The target is a YCII-related domain-containing protein from Corynebacterium.

Target sequence: MKHYVRIHYQVPELGGELLNIAELEEINSERCTMVRMIELDPEETITGVFVDGRVIGQANEPMPAVPHPDSYDAIEGITAVKLTRMEFEGLWGEAKVKFPEIG

Starting antibody Fv, numbered sequentially along each chain: VH: EVQLVQSGAEVKKPGESLKISCKGSGYTSRIRLIGWVRQMPGKGLEWMGLINPDSSKTEYSPSFQGQVTISADKSITTAYLQWSSLKASDTAMYYCARLAPFFFPRINSWGQGTLVTVSS VL: DIVMTQTPLSSPVTLGQPASISCRSSQSLVAPFGYTLLSWLQQRPGQPPRLLIYEVSDRYSGVPDRFSGSGAGTDFTLKISRVEAEDVGVYYCMQDVERPLTFGGGTKVEIK

Predicted structure:
């Protein structure tokens, strides 16, 4: 089962923010694999992606297993909004224009 | 990848001031937390505190609160560690390190270290 | 603060033989949602620390598979299956469940 989420990371006492758009594949009820990730700057410009186990452009490499999105609202410093697959694929199309290496 | 380059080694006398630097490049996100770690001669690692260079907000380990000043200049992506009056016990290697957000491997980038020697 | 206790302090090993390093925390390193925030660092002579293992057992990029981590809760182990000359150095466990981040006292691995 796949999930598509917009994830906003913050460090409450210190500020700063990271924004990404994720395609997640369920491993179980607690964990997912980050299959594709689009990293955005604060102006929501695509800076890089993670795909096929590697980073293209400027993006952070995620852990092999991340929490299931049902838990994100309970994690301090995390705000998440569900996306449709169509919304994700629209941004992925934009990423492919910016980073032709994606293929 | 994040690259952290620290200022060079320092030889100082007790009572002198000092400011050492950690310049980052290749940041891939807007969370650019820089932490400082002390390693006294022949000893282990000690977490000193951290800063967000963009906001200049800091957090100190309790044992270092009031002992040092952590600051930053966001225009050049540089964090600083500063003493107003050095003591011989400040003799140590000082490392900076990047702290990554929870979904990512933490502390995966380290500066080369700055050796500070304080002797009469 | 979470206290991290490493044993042994020194581990002289014959080249090609295994090494095992223990780390014990003063409280559970299990974070919300089942993550255990325990890492292992390697510091070669004259070099800064580098990340070897995170999340108890996940090898960081470029780390050879002779390094393995295991454990749960408060008790963790780093193993080197066949020690090579380049593995000489000091190994630290580290927790980031809560701030301040804390490190074990270190274990020196050396060739005897």
């Amino acid at each position: 089962m796949k999930h598509y989420v917009r994830i906003h990371y913050q460090v409450p006492e210190l500020g700063g923010e990271l924004l990404n758009i994720a395609e997640l594949e369920e491993i179980n009820s607690e964990r997912c694999t980050m299959v594709r990730m689009i990293e955005l700057d604060p102006e929501e410009t695509i800076t890089g992606v993670f795909v096929d186990g590697r980073v293209i452009g400027q993006a952070n490499e995620p852990m092999p297993a991340v929490p299931h999105p049902d838990s994100y609202d309970a994690i301090e410093g995390i705000t998440a909004v569900k996306l449709t697959r169509m919304e994700f694929e629209g941004l992925w199309g934009e990423a492919k224009v910016k980073f032709p290496e994606i293929g | 990848e994040v690259q952290l380059v620290q200022s060079g080694a320092e030889v100082k006398k007790p009572g002198e001031s000092l400011k050492i630097s950690c310049k980052g490049s290749g940041y891939t996100s807007r969370i650019r937390l820089i932490g400082w770690v002390r390693q006294m001669p022949g000893k282990g690692l000690e977490w000193m505190g951290l800063i967000n260079p963009d906001s200049s907000k800091t957090e100190y380990s309790p044992s270092f609160q009031g002992q040092v000043t952590i600051s930053a200049d966001k225009s050049i992506t540089t964090a600083y560690l500063q003493w107003s009056s050095l003591k011989a016990s400040d003799t140590a290697m000082y490392y900076c390190a990047r702290l990554a957000p929870f979904f990512f491997p933490r502390i995966n980038s380290w500066g080369q270290g700055t050796l500070v020697t304080v002797s009469s | 603060d979470i206290v991290m206790t490493q044993t042994p302090l020194s581990s002289p090993v014959t080249l090609g033989q295994p090494a095992s390093i223990s780390c014990r925390s003063s409280q559970s390193l299990v974070a919300p949602f089942g993550y255990t925030l325990l890492s292992w660092l390697q510091q070669r002579p004259g070099q800064p620390p580098r990340l070897l293992i995170y999340e108890v057992s996940d090898r960081y990029s470029g780390v050879p598979d002779r390094f393995s981590g295991s454990g749960a809760g408060t008790d963790f182990t780093l193993k080197i299956s066949r020690v090579e000359a380049e593995d000489v150095g000091v190994y630290y466990c580290m927790q980031d469940v809560e701030r301040p981040l804390t490190f074990g006292g270190g274990t020196k691995v050396e060739i005897k």

All structures and effects described here are computed predictions, and real binding may differ.

## Variant 1: heavy Lys57His, light Pro32Ile

Heavy Lys57 in CDR-H2 rests against target Leu14, while light Pro32 in CDR-L1 has no consistent partner. Looking at this pair of substitutions, the predicted verdict is unfavorable, so the starting design remains the reference. The complex cannot be placed reliably, leaving no contacts to explain why.

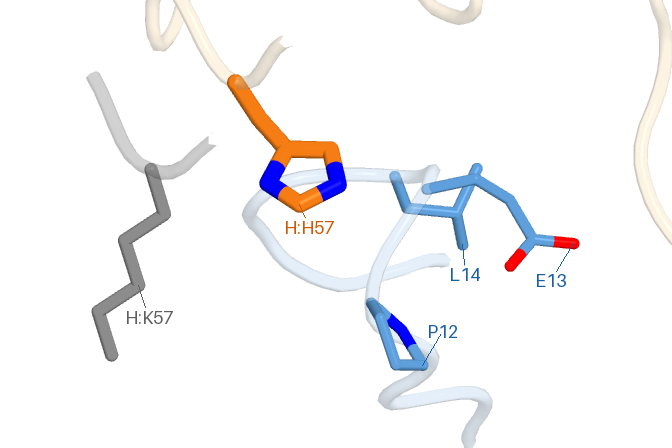
Heavy Lys57His near target Pro12, Glu13 and Leu14, with the old side chain gray, the new one orange and the target blue. Throughout, dashed lines are the polar contacts of just the one model drawn; the text counts only contacts that most of the models share.

## Variant 2: heavy Asn52Trp

Heavy Asn52 in CDR-H2 hydrogen-bonds to the backbone of target Leu14 and Gly15. The computed binding call for tryptophan is a large loss. No reliable pose emerges, but a bulky indole probably cannot reproduce the small amide's close backbone bonds.

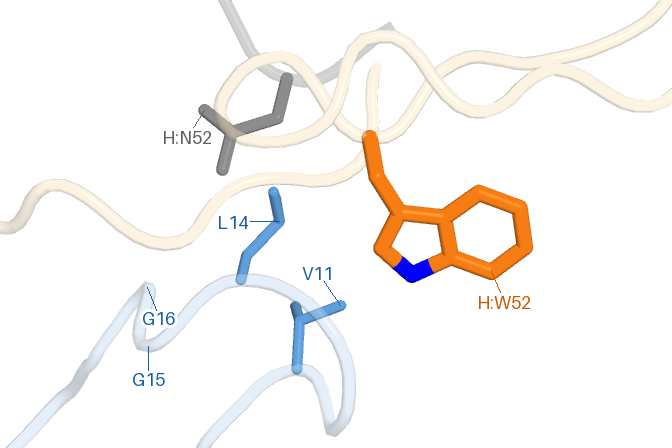
Heavy Asn52Trp beside target Val11, Leu14, Gly15 and Gly16.

## Variant 3: heavy Ser29Gly/Lys57His

Heavy Ser29 in CDR-H1 grazes target Leu18, Glu39 and Asn60, and heavy Lys57 contacts target Leu14. If both are replaced, binding is expected to be poorer.

The glycine skims target Gln58 through Asn60, and the histidine meets target Pro12 and Glu13. Heavy Ile31 trades target Tyr9, Val11 and Glu17 for Leu14, a disturbance either substitution could cause.

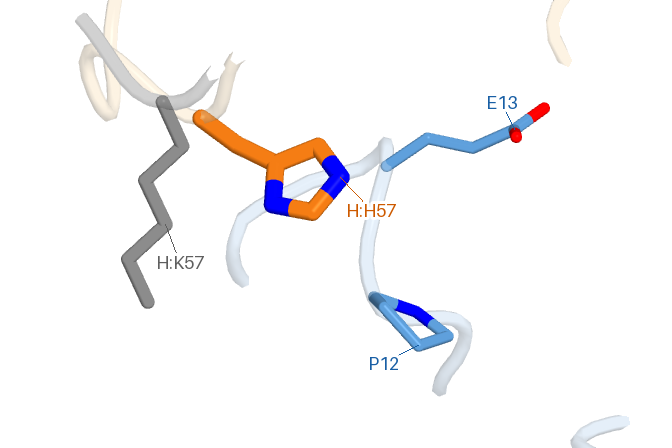
Heavy Lys57His near target Pro12 and Glu13, with the old binder overlaid on the new pose.

## Variant 4: heavy Arg30Asn, light Arg99Leu

Heavy Arg30 in CDR-H1 leans on target Pro42, and light Arg99 in CDR-L3 forms a salt bridge with target Glu13. Looking at the two substitutions, the modelled verdict is unfavorable.

The asparagine reaches target Leu18 and the Leu40 backbone, but the leucine finds no steady partner. Losing the salt bridge is a plausible cost, though it is not tested alone.

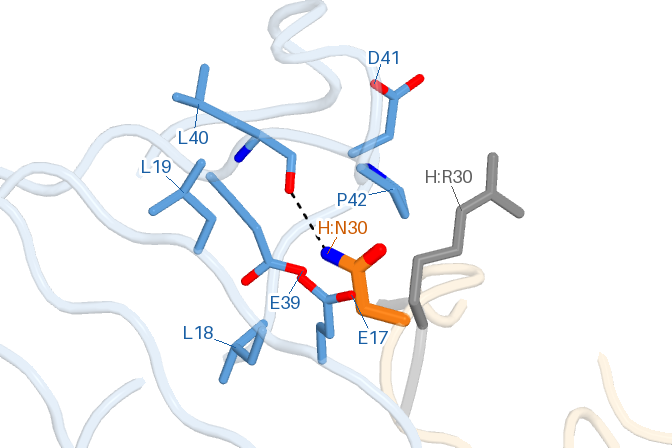
Heavy Arg30Asn with target Leu18, Leu40 and Pro42.

## Variant 5: heavy Ile31Asn

Heavy Ile31 in CDR-H1 sits against target Tyr9, Val11, Glu17 and Leu18. If it becomes asparagine, binding is predicted to be better, and this variant becomes the reference.

The amide stays against target Glu17 and Leu18 and hydrogen-bonds to the Glu17 backbone, although heavy Asn52 loses its bond to target Gly15. Accessible backbone probably makes this spot better suited to a small polar group than to a hydrocarbon.

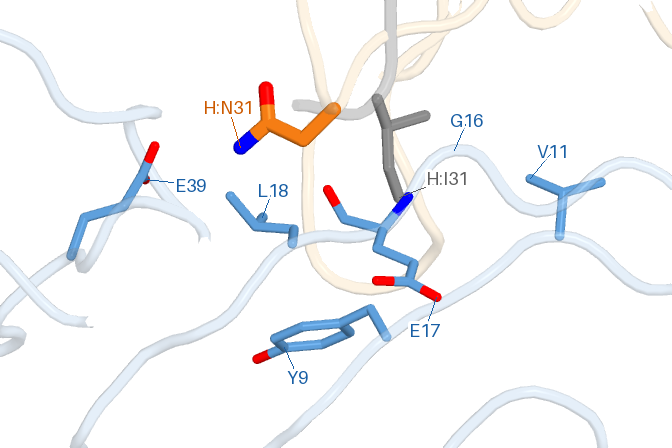
Heavy Ile31Asn among target Tyr9, Val11, Glu17 and Leu18.

## Variant 6: light Phe33Pro/Tyr35Phe

In CDR-L1, light Phe33 touches target Ile75 and bonds through its backbone to target Arg31. Light Tyr35 lies on target Arg31, Met63, Val66 and Pro67 and bonds to the Ala65 and Val66 backbone. The predicted call for the pair is a gain, and both carry forward.

The proline meets target Pro67, Ser71 and Ile75, while the new phenylalanine keeps the tyrosine's packing without its hydrogen bonds. Nonpolar fit or a stiffer loop may compensate, but the contributions cannot be separated.

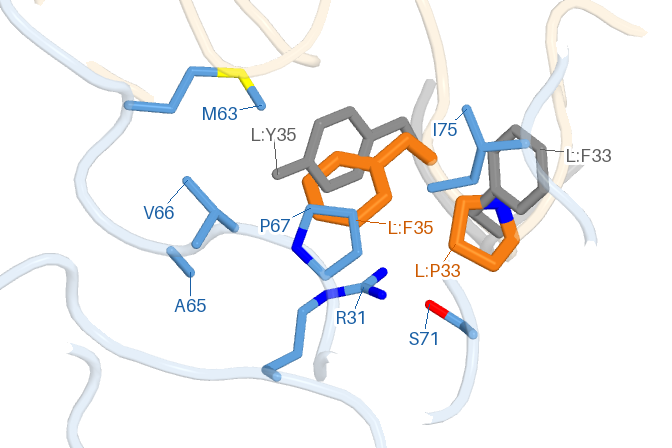
Light Phe33Pro/Tyr35Phe against target Arg31, Met63, Pro67, Ser71 and Ile75.

## Variant 7: heavy Arg32Tyr/Ala100Asp/Pro105Asp

Heavy Arg32 in CDR-H1 forms a salt bridge with target Glu39. In CDR-H3, heavy Ala100 grazes target Asn60, and heavy Pro105 brushes target Glu61 through Met63. Looking at all three substitutions, the computed verdict is strongly unfavorable.

The pose shifts. The tyrosine bonds to target Asn60 and the Glu61 backbone, but the aspartates make little contact. Removing a positive charge and adding two negative ones probably suits this acidic surface poorly.

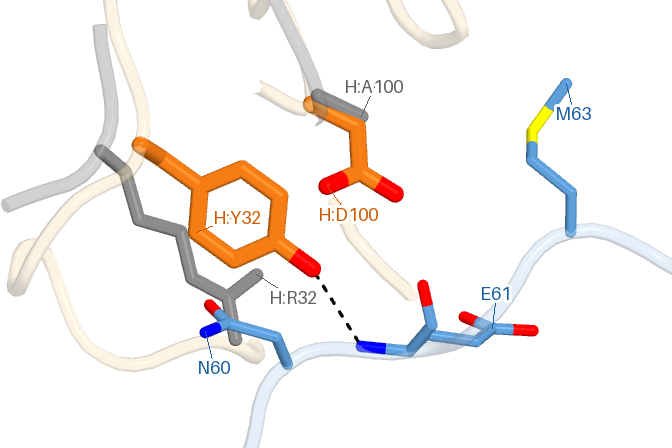
Heavy Arg32Tyr/Ala100Asp near target Asn60, Glu61 and Met63, with the old binder overlaid on the new pose.

## Variant 8: heavy Phe103Tyr

Heavy Phe103 in CDR-H3 nestles among target Tyr9, Val66, Pro67, Tyr72 and Ile75, with a backbone-to-backbone bond to Met63. The modelled call for tyrosine is a large loss.

Of those partners, only target Pro67 remains. The largely hydrophobic pocket likely has no room or bonding partner for the added hydroxyl.

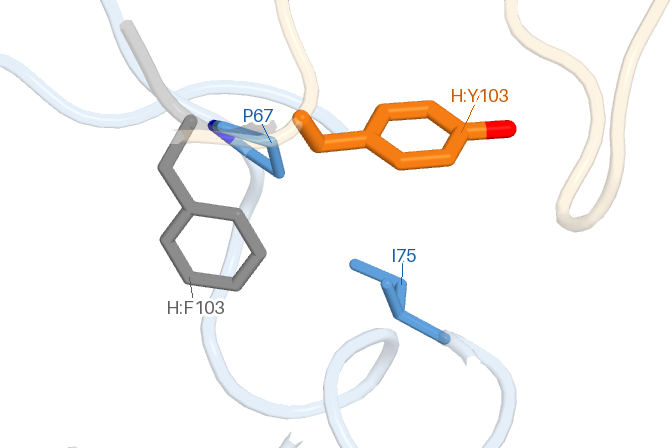
Heavy Phe103Tyr by target Pro67 and Ile75, with the old binder overlaid on the new pose.

## Variant 9: heavy Lys57His

Heavy Lys57 still lies against target Leu14. If histidine is introduced on its own, binding is expected to be much poorer.

The ring keeps target Leu14 and adds a bond to the Glu13 backbone, so local contacts do not explain the drop. Lysine's positive charge may matter near target Glu13, and some distant packing also disappears, including light Phe35 on target Ala65.

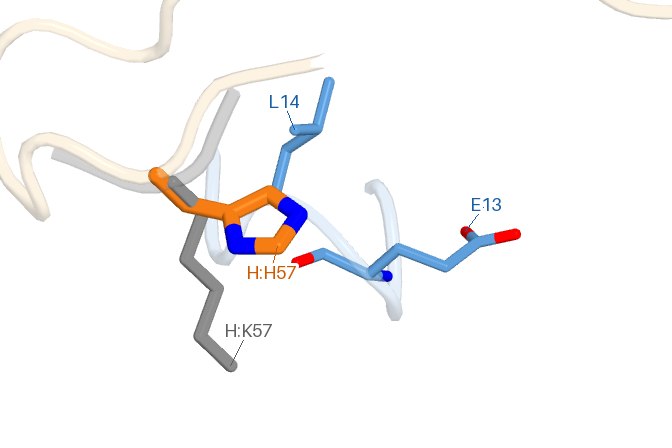
Heavy Lys57His beside target Glu13 and Leu14.

## Variant 10: heavy Arg98Phe/Phe102Val/Pro105Tyr, light Ser61Tyr

In CDR-H3, heavy Arg98 bonds to target Asn60, heavy Phe102 covers target Pro67 and Ile75, and heavy Pro105 skims target Glu61 through Met63. Light Ser61 in CDR-L2 just reaches target Glu61. Looking at the four substitutions, the predicted verdict is favorable, making this the reference.

The pose shifts, putting heavy Val102 on target Tyr9 and heavy Tyr105 on target Val11, while heavy Phe98 has no steady contact. Light Tyr61 spreads along target Glu61 through Pro64 and bonds to the Pro62 backbone. That broad contact may help, but so may the reseated CDR-H3.

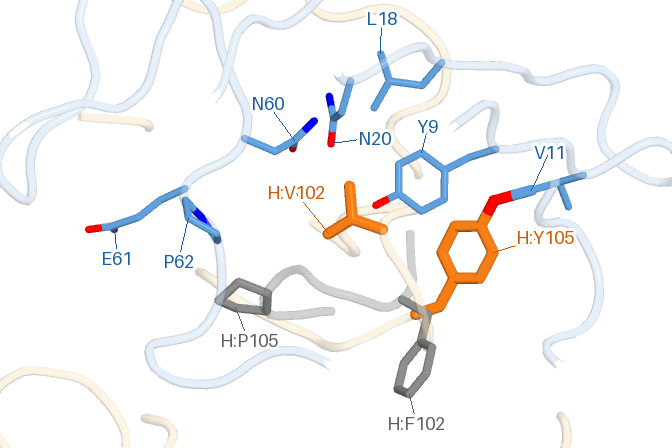
Heavy Phe102Val/Pro105Tyr with target Tyr9, Val11, Leu18 and Asn60.

## Variant 11: heavy Tyr27Trp/Ser29Gly/Tyr105Leu

In CDR-H1, heavy Tyr27 bonds through its backbone to target Gln58, and heavy Ser29 has no regular partner. Heavy Tyr105 touches target Val11. The computed call for this set is a gain, and all three substitutions join the reference.

The new residues hardly contact the target, with only the tryptophan brushing Gln58. However, heavy Thr28 now settles against target Gln58 and heavy Ala100 against target Asn60, suggesting an indirect effect through loop shape.

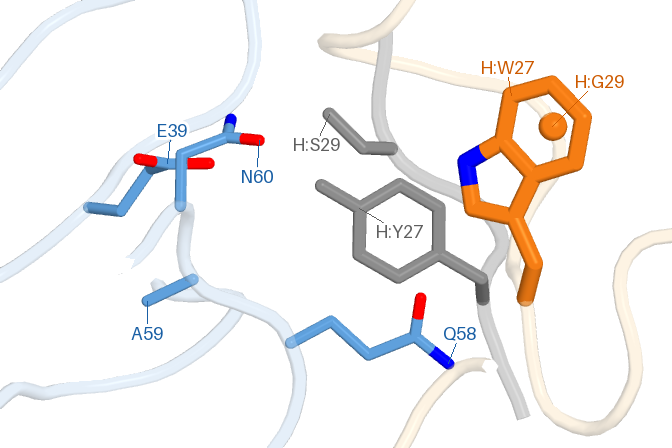
Heavy Tyr27Trp/Ser29Gly near target Glu39, Gln58, Ala59 and Asn60.

## Variant 12: heavy Lys57His, light Tyr61Ser

Heavy Lys57 contacts target Leu14, while light Tyr61 covers target Glu61, Met63 and Pro64 and bonds to the Pro62 backbone. If both are replaced, binding is predicted to be much poorer.

The histidine again bonds to the target Glu13 backbone, and the serine only grazes target Pro64. Losing the aromatic contact may hurt, but the histidine was already very costly alone.

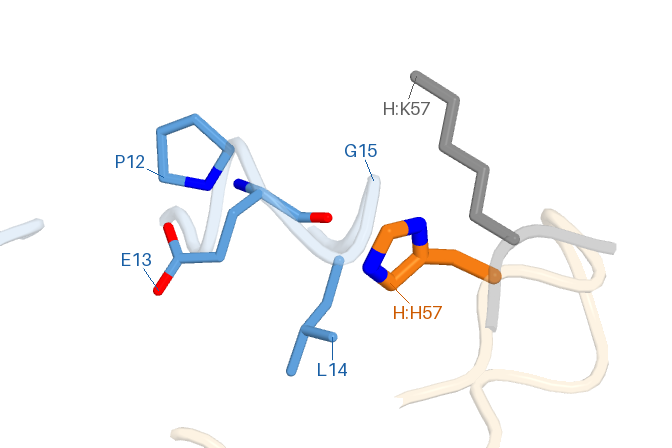
Heavy Lys57His alongside target Pro12 through Gly15.

## Variant 13: heavy Gly26Asn/Asn31Tyr/Leu50Trp/Pro101Met

In CDR-H1, heavy Gly26 bonds to target Gln58, and heavy Asn31 now touches target Leu18 and bonds with Glu39, Leu40 and Asn60. Heavy Leu50 in CDR-H2 meets target Leu14, and heavy Pro101 in CDR-H3 rests on target Tyr9, Val11 and Leu18. Looking at these four substitutions, the modelled verdict is unfavorable.

The tyrosine bonds to the backbone of target Tyr9, Val11 and Gly16, and the methionine touches target Tyr9 and Leu14. Heavy Asn26 and Trp50 lack steady contacts, and heavy Asn52 and Ser55 each lose a bond to the target backbone. Together, the larger side chains may crowd CDR-H2 out of position.

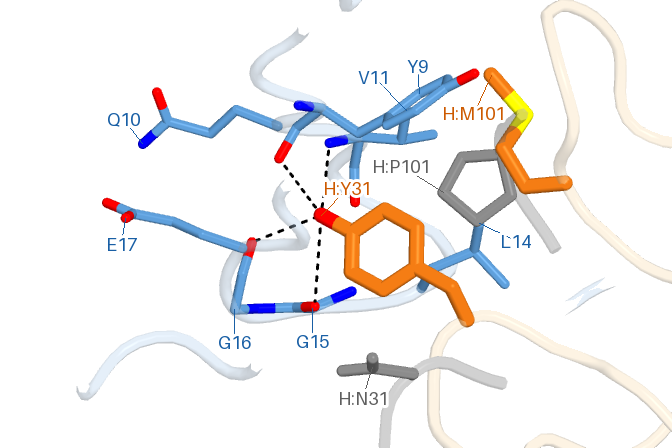
Heavy Asn31Tyr/Pro101Met among target Tyr9, Val11, Leu14 and Gly16.

## Variant 14: heavy Thr28Tyr/Lys57Phe, light Tyr61Lys

Heavy Thr28 in CDR-H1 touches target Gln58 and bonds to it through the backbone. Heavy Lys57 meets target Leu14, and light Tyr61 lines target Glu61 through Pro64. The predicted call for replacing all three is a large loss.

The new tyrosine keeps target Gln58 without the bond, and the phenylalanine contacts target Glu13 and Leu14. Light Lys61 forms a salt bridge with target Glu61 and bonds to the Gly53 backbone. These contacts may not repay the lost light-chain ring or heavy-chain charge.

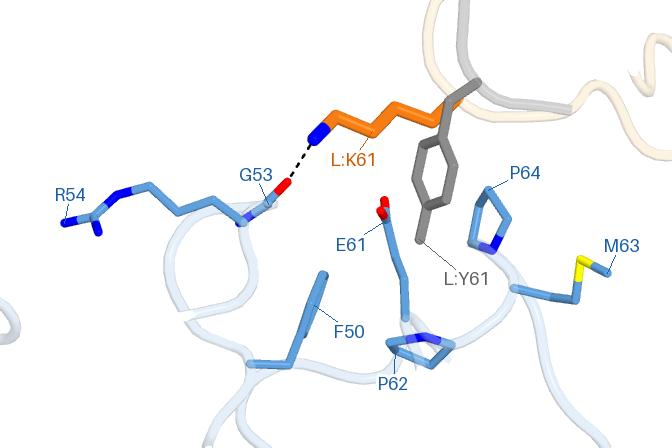
Light Tyr61Lys with target Gly53 and Glu61 through Pro64.

## Variant 15: heavy Asn31Val/Val102Tyr, light Pro32Tyr

Heavy Asn31 bonds with target Glu39, Leu40 and Asn60, heavy Val102 touches target Tyr9 and Asn60, and light Pro32 grazes target Ala74 and Ile75. If these substitutions are made, binding is expected to be much poorer.

Heavy Val31 meets target Gly16 and Glu17 without hydrogen bonds, heavy Tyr102 moves to target Leu18, Met37 and Pro62, and light Tyr32 touches target Ile75. Heavy Gly26, Arg30 and Arg32 also lose polar contacts, so a disrupted CDR-H1 network is a plausible cause, though no single substitution can be blamed.

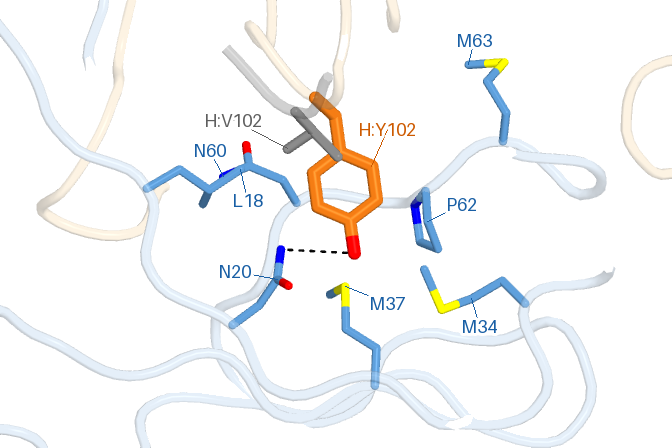
Heavy Val102Tyr among target Leu18, Met37, Asn60 and Pro62.

## The overall best design

Variant 11 is the best design, predicted to bind far better than the start. It carries heavy Tyr27Trp/Ser29Gly/Ile31Asn/Arg98Phe/Phe102Val/Pro105Leu and light Phe33Pro/Tyr35Phe/Ser61Tyr.

Final sequence: VH: EVQLVQSGAEVKKPGESLKISCKGSGWTGRNRLIGWVRQMPGKGLEWMGLINPDSSKTEYSPSFQGQVTISADKSITTAYLQWSSLKASDTAMYYCAFLAPVFFLRINSWGQGTLVTVSS VL: DIVMTQTPLSSPVTLGQPASISCRSSQSLVAPPGFTLLSWLQQRPGQPPRLLIYEVSDRYYGVPDRFSGSGAGTDFTLKISRVEAEDVGVYYCMQDVERPLTFGGGTKVEIK

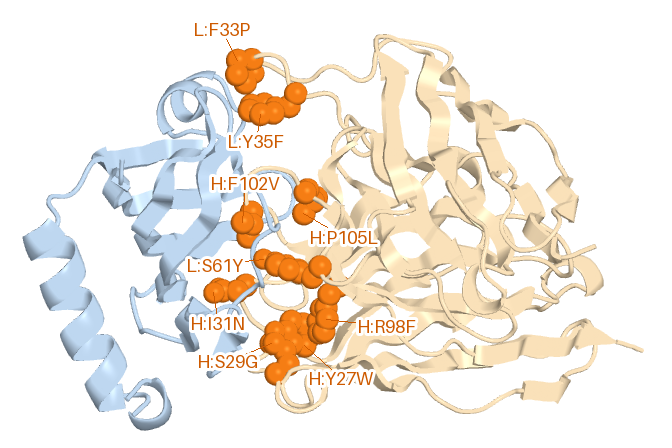
The whole final complex, with the target pale blue, the binder pale orange and side chains that differ from the start as orange spheres.

## What this target wants

The clearest preferences come from single substitutions. The predictions favor phenylalanine at heavy 103, in the pocket around target Tyr9, Val66, Pro67 and Tyr72. They also favor small hydrogen-bonding amides at heavy 31 and 52, facing target backbone, and lysine at heavy 57 beside target Glu13 and Leu14.

With less certainty, since the evidence comes from combined substitutions, they favor tyrosine at light 61 along target Glu61 through Pro64, nonpolar rings at light 33 and 35 near target Pro67 and Ser71, and a compact valine at heavy 102. Arginines at heavy 30, heavy 32 and light 99 appear to suit this acidic target.

The predictions argue against a hydroxyl on the heavy 103 ring, bulk at heavy 52, histidine at heavy 57 and, more tentatively, added acidic residues in CDR-H3.